Editing a nanobody against a MerR family protein

The target is the MerR HTH family regulatory protein from Gemmiger formicilis.

Target sequence: MPEDMKKLFQITEAARACSLSRSTLLRLEEKGLLTPAYTAPDSGRRYYDNHNVARIIQIEKLKAMGLC

Starting nanobody, numbered sequentially along the chain: QVQLVESGGGLVQAGASLRLSCAASGSIDDSSFKEMGWYRQAPGKQRELVAAISAGDGSTNYADSVKGRFTISRDRAKNMVYLQMNSLKPEDTAVYYCNFVFDEGGELYLSWGQGTQVTVSS

Folding the sequences together gives this model.
Amino acid sequence: MPEDMKKLFQITEAARACSLSRSTLLRLEEKGLLTPAYTAPDSGRRYYDNHNVARIIQIEKLKAMGLC
Amino acid sequence: QVQLVESGGGLVQAGASLRLSCAASGSIDDSSFKEMGWYRQAPGKQRELVAAISAGDGSTNYADSVKGRFTISRDRAKNMVYLQMNSLKPEDTAVYYCNFVFDEGGELYLSWGQGTQVTVSS
């Protein structure tokens, strides 16, 4: 079964989970490499899911191997 | 646990209308709903917001590209969310996903449907 409900993380929590800074996550979004799972329309606050975290980790692996 | 099922997609000609439905099932308290929305993803593009409706005051938010043509609405009693799509254009071709955002114990949770294809031919 696909996951029915996934906990969302704010940018600080997502950054901590990936051992990265907030600025790094914002740069990934600016480059089109990361799209937050949910952006609150009233505040513009970004929220991230487990798929986002997995993608960030994948991107970091490629960087560590010298790939862009 | 919440499960979302979209329906109502199909192949239509430009200028036609479609109505998408999203049925939510599972044991979750209605008071936990924060927002319901429709997103779409065309091949090679990122998923983008189409329309959202607040569970609180019912306020809506639309992408500029669909304003005046699409309407989001909610049937609270049936746990349904709808997207009425009028004056469809080939540019609206995409897989459409619904989502629900929940507030449980101070944490936010999100559930996505599996998507329904909308294809608009010229």

Every structure and every effect on binding described here is computed, and none is measured.

Trial 1. Binder E104 has no steady target contact, while Y109, also in the CDR3 loop, rests against target M5, K6 and K7. What do E104L and Y109W do?

Result: The pair is expected to enhance affinity and is kept. W109 meets the same residues, and L104 grazes M5. The larger ring may cover the methionine and lysine chains better, though either edit could be responsible.

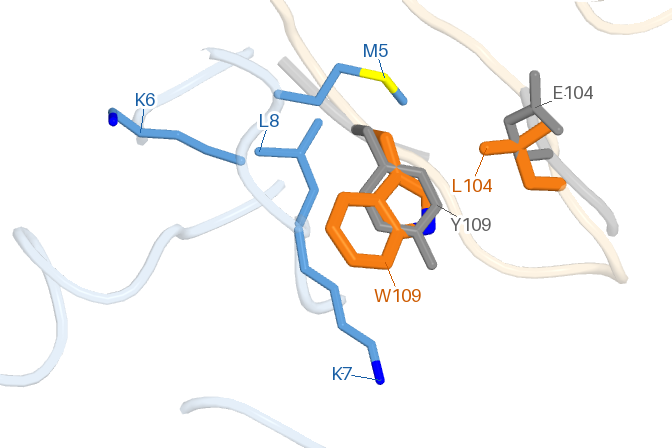
Y109W and E104L beside target M5, K6, K7 and L8, with old side chains gray, new ones orange and target residues blue. These views use one predicted model apiece and draw its polar contacts as dashes; the text goes by what most predictions agree on, which may be fewer bonds.

Trial 2. Binder N61, in CDR2, touches target P41. L110, in CDR3, lies against target L8 and forms a backbone hydrogen bond with K6. How do N61T and L110F fare?

Result: The variant scores far below the best design so far and is dropped. It cannot be placed reliably on the target, so contacts offer no explanation.

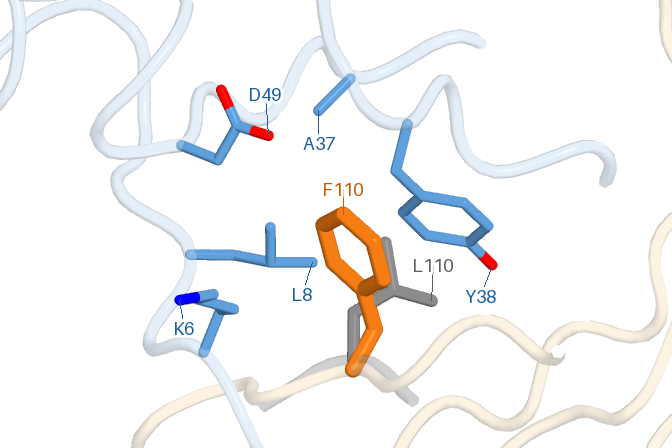
L110F with target K6, L8, A37, Y38 and D49.

Trial 3. Binder I28, in CDR1, and L104 both graze target M5, while L110 holds target K6 and L8. What follows from I28R, L104K and L110G?

Result: Computed binding goes down sharply, and the edits are discarded. No dependable complex emerges. Glycine may loosen the backbone pairing, but the added charges could also matter.

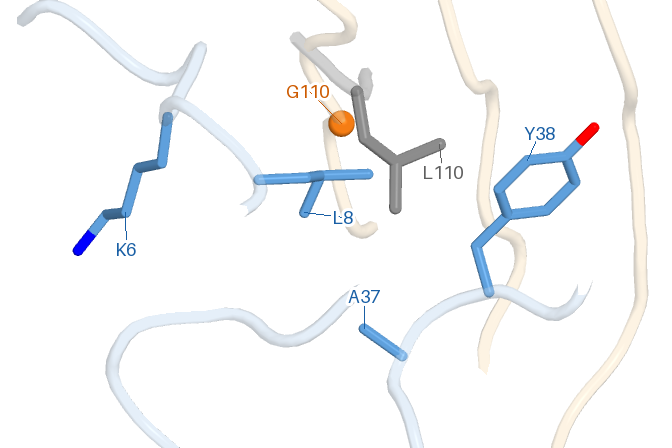
L110G with target K6, L8, A37 and Y38.

Trial 4. Binder N61 meets target P41, and W109 spans target M5 to K7. What happens with N61G and W109A?

Result: This pair is far inferior by the score and is set aside. The binding arrangement is uncertain, so losing the tryptophan's broad surface is only a plausible cause.

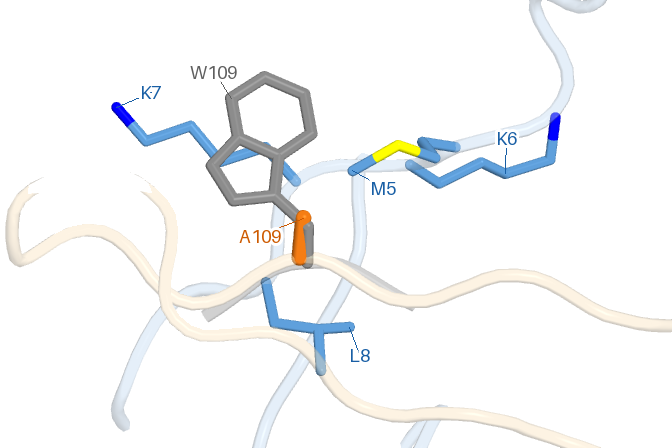
W109A laid onto the earlier design's pose, with target M5, K6, K7 and L8.

Trial 5. Binder E35, in CDR1, hydrogen bonds to target Y38, touches P41 and sits near the similarly charged D42. What does E35Y do alone?

Result: Computed binding goes up, and Y35 is carried forward. It lies against target Y38, A40, P41 and D42 and hydrogen bonds to D42. The gain probably comes from replacing charge repulsion with a fitted ring and a hydrogen bond donor.

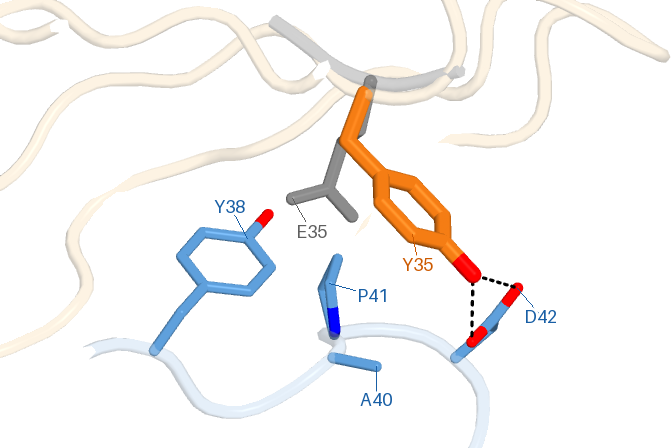
E35Y with target Y38, A40, P41 and D42.

Trial 6. Binder Y35 now covers that patch, while S111, in CDR3, brushes target D4 and M5. How do Y35R and S111A compare?

Result: The variant scores about level with the best design so far and is not adopted. R35 trades the ring contacts for a salt bridge to target D42, which may compensate. A111 touches as lightly as the serine does.

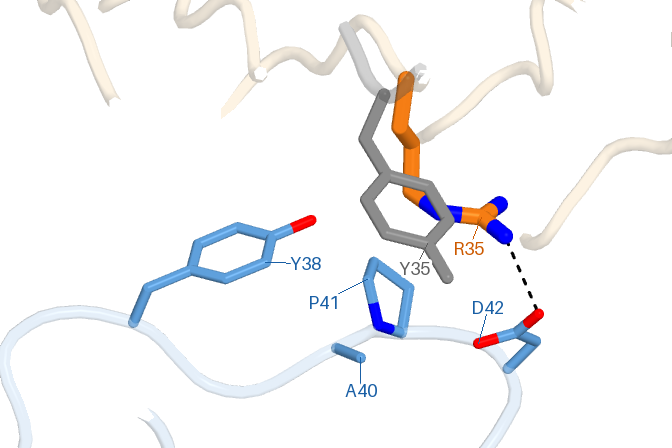
Y35R with target Y38, A40, P41 and D42.

Trial 7. Binder S54 and D57, in CDR2, and D103, in CDR3, all lack a steady target partner. What comes of S54N, D57Y and D103R?

Result: The trio is superior by the score and is retained. Of the three, only N54 gains a steady contact, a hydrogen bond to target D42. That bond may help, as may shedding negative charge, but the effects are not separated.

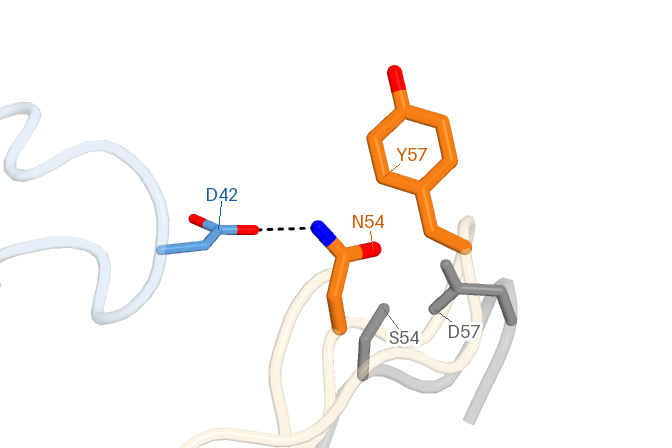
S54N and D57Y with target D42.

Trial 8. In the binder's CDR3, N99 skims target Y38, while L108 pairs its backbone with target L8 and leans on L8 and Y47. What do N99R and L108S bring?

Result: They are expected to reduce affinity greatly and are dropped. S108 keeps the backbone bond but loses target Y47, and R99 only grazes target A37 and Y38. Binder Y35 also loses target P41 and D42. Lost hydrophobic cover and a disturbed Y35 may both contribute.

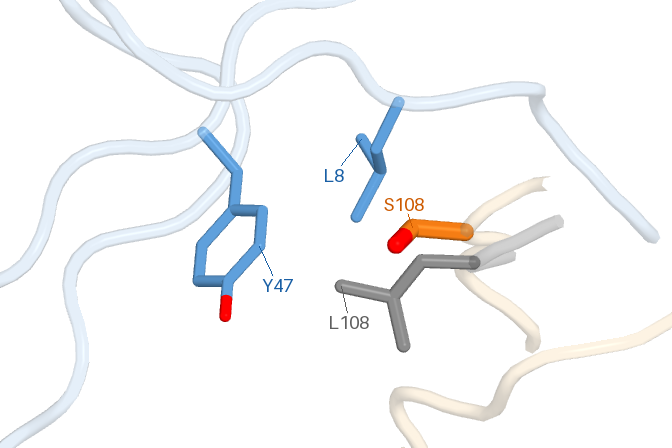
L108S with target L8 and Y47.

Trial 9. Binder E107, in CDR3, forms a salt bridge with target K7. L110, paired with target K6, now touches L8, A37 and Y38. What is the effect of E107G and L110Y?

Result: The variant scores above the best design so far and replaces it. The salt bridge is gone, but Y110 keeps the leucine's contacts, rests against target K6 and hydrogen bonds to D49. Binder S111 and W112 gain bonds to the backbone of target E3. Together these gains plausibly outweigh the loss.

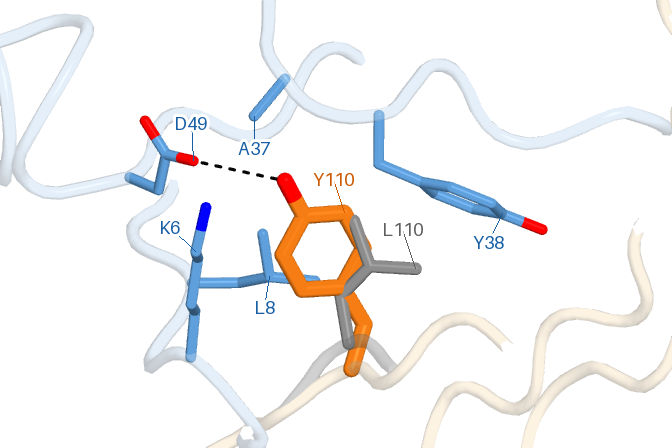
L110Y with target K6, L8, A37, Y38 and D49.

Trial 10. Binder Y35 engages target Y38 and A40 to D42, while W109 covers target M5 to K7. Where do Y35T and W109F lead?

Result: Computed binding goes down steeply, so neither stays. F109 keeps the same partners, but T35 merely brushes target Y38, and binder N54 and N61 lose target D42. Threonine is probably too short for this patch, though the smaller ring at 109 may also cost something.

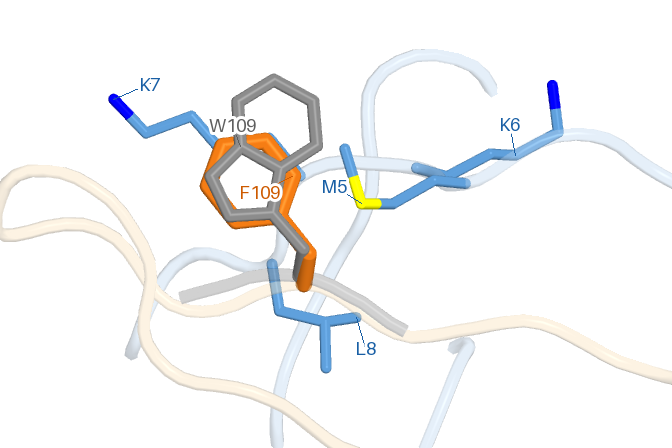
W109F with target M5, K6, K7 and L8.

Trial 11. Binder Y35 and Y110 hydrogen bond to target D42 and D49 respectively, and L108 touches target L8 and Y47. What about Y35F, L108F and Y110H?

Result: The set is far inferior by the score and is discarded. Both hydrogen bonds vanish, H110 loses target A37 and Y38, and the side chain at 108 exchanges target L8 for Q10. The backbone pairing at 108 and 110 survives, suggesting that side chain fit matters too.

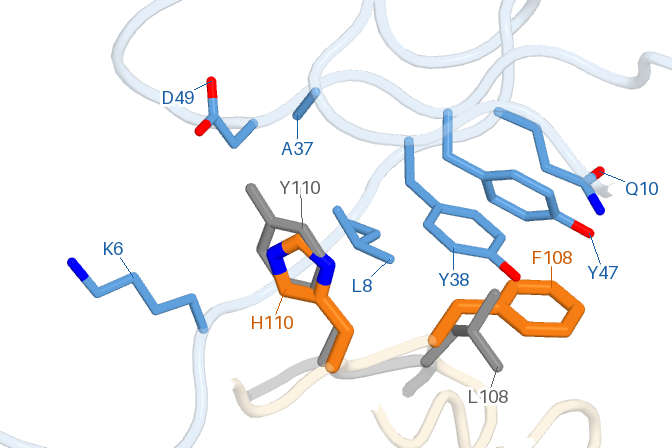
Y110H and L108F with target K6, L8, Q10, A37, Y38, Y47 and D49.

Trial 12. Binder N54 bonds to target D42, and W109 lies along target M5 to K7. How does the design respond to N54H and W109R?

Result: It scores far below the best design so far, which stands. H54 hardly reaches target D42, and R109 loses target K7. Besides the missing bond, a positive charge beside two target lysines is a likely penalty.

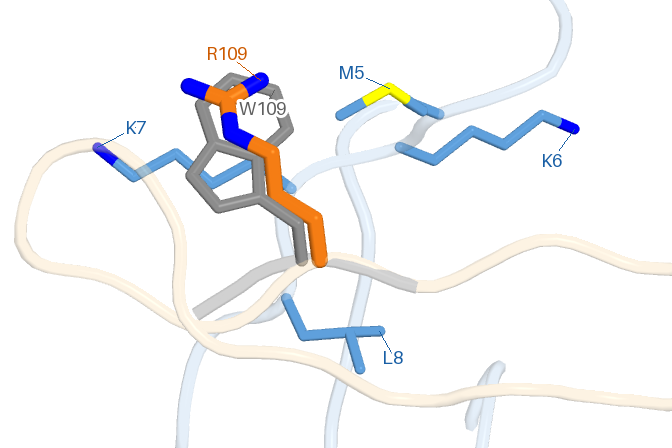
W109R with target M5, K6, K7 and L8.

Trial 13. Binder Y35 and N61 both contact target P41 and D42, while L108 meets target L8 and Y47. What do Y35L, N61S and L108I change?

Result: They are expected to reduce affinity substantially and are not kept. I108 retains its partners, but L35 loses target D42 and S61 makes only faint contact. Bonds to target D49 and E3 also disappear, so the cost may be spread across the interface.

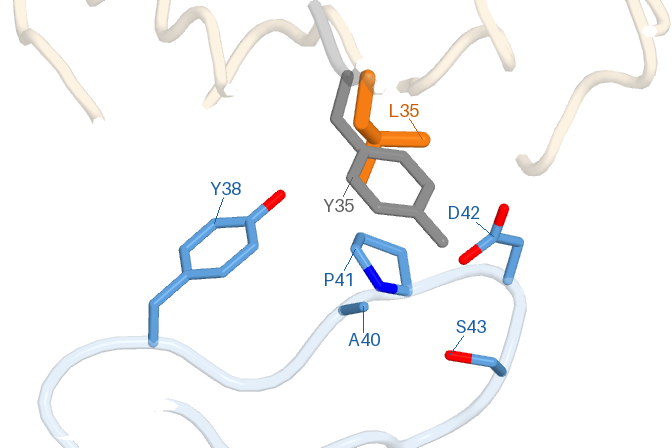
Y35L with target Y38, A40, P41, D42 and S43.

Trial 14. Binder N99 now sits against target Y38. What does N99E do by itself?

Result: Computed binding goes down, and N99 stays. E99 still touches Y38, but binder Y110 loses target A37 and Y38, and binder N61 loses target D42. The longer, charged side chain may unsettle the surrounding fit.

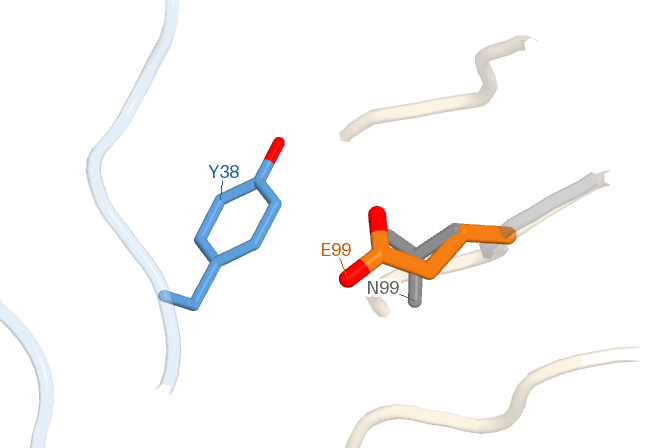
N99E with target Y38.

Trial 15. Binder N99 touches target Y38, F102 in CDR3 touches target M5, and G107 grazes target K7. How do N99S, F102L and G107L fare?

Result: The variant is inferior by the score and is set aside. L102 keeps M5 and L107 settles against K7, but S99 only skims Y38. Binder L104 also loses M5, and the bonds to target E3 break, losses that may outweigh the new contacts.

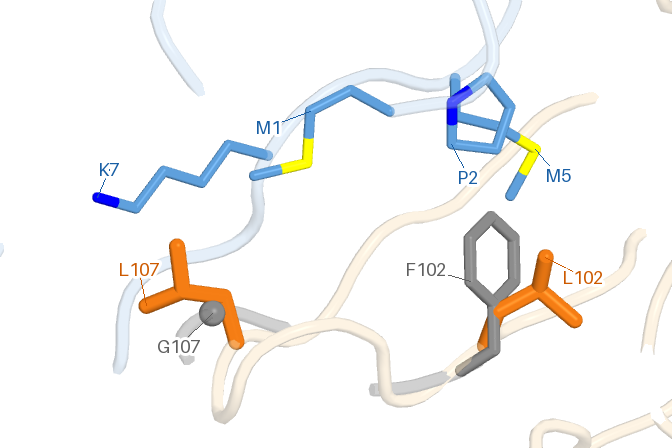
F102L and G107L with target M1, P2, M5 and K7.

Trial 16. Binder N54 bonds to target D42, F102 meets target M5, and W109 covers target M5 to K7. What follows from N54G, F102M and W109Y?

Result: Computed binding goes down markedly, and the edits are dropped. M102 and Y109 keep their partners, but G54 loses target D42, and the bonds to target E3 disappear. These missing bonds and the smaller ring at 109 are possible causes.

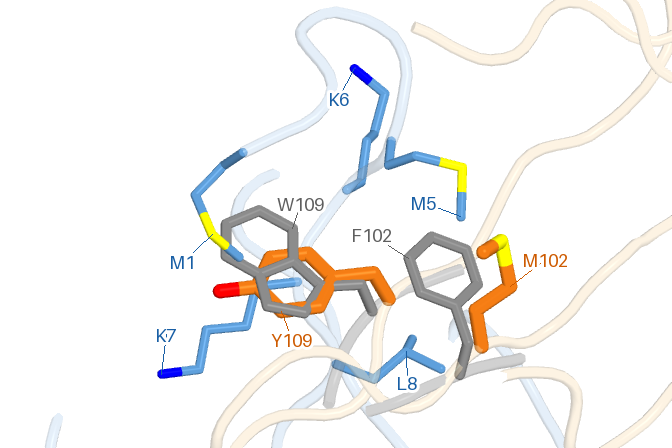
W109Y and F102M with target M1, M5, K6, K7 and L8.

The best design overall comes from trial 9 and scores far above the start. It carries E35Y, S54N, D57Y, D103R, E104L, E107G, Y109W and L110Y.

Final sequence: QVQLVESGGGLVQAGASLRLSCAASGSIDDSSFKYMGWYRQAPGKQRELVAAINAGYGSTNYADSVKGRFTISRDRAKNMVYLQMNSLKPEDTAVYYCNFVFRLGGGLWYSWGQGTQVTVSS

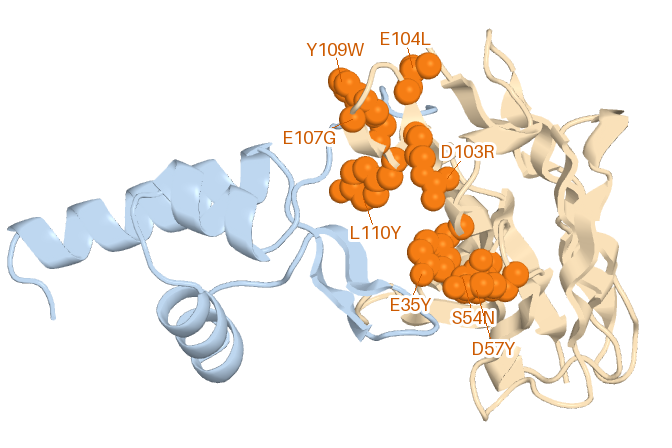
The whole final complex, with the target pale blue, the binder pale orange and side chains that differ from the start as orange spheres.

The predictions favor a binder whose CDR3 pairs its backbone with target K6 and L8 and covers the nearby surface with large side chains. That means leucine at binder 108 against target L8 and Y47, tryptophan at 109 over target M5 to K7, and tyrosine at 110 reaching target D49. Binder F102 and L104 add hydrophobic contact with target M5.

Around target Y38 to D42, they favor tyrosine at binder 35, the only gain traced to a single edit, although arginine appears tolerated. Asparagines at binder 54, 61 and 99 complete this patch. They disfavor glutamate at binder 35 or 99. With less certainty, because the edits come in groups, they also argue against shrinking binder 108 to 110, placing a positive charge at 109, or giving up the hydrogen bonds to target D42, D49 and E3 without a replacement.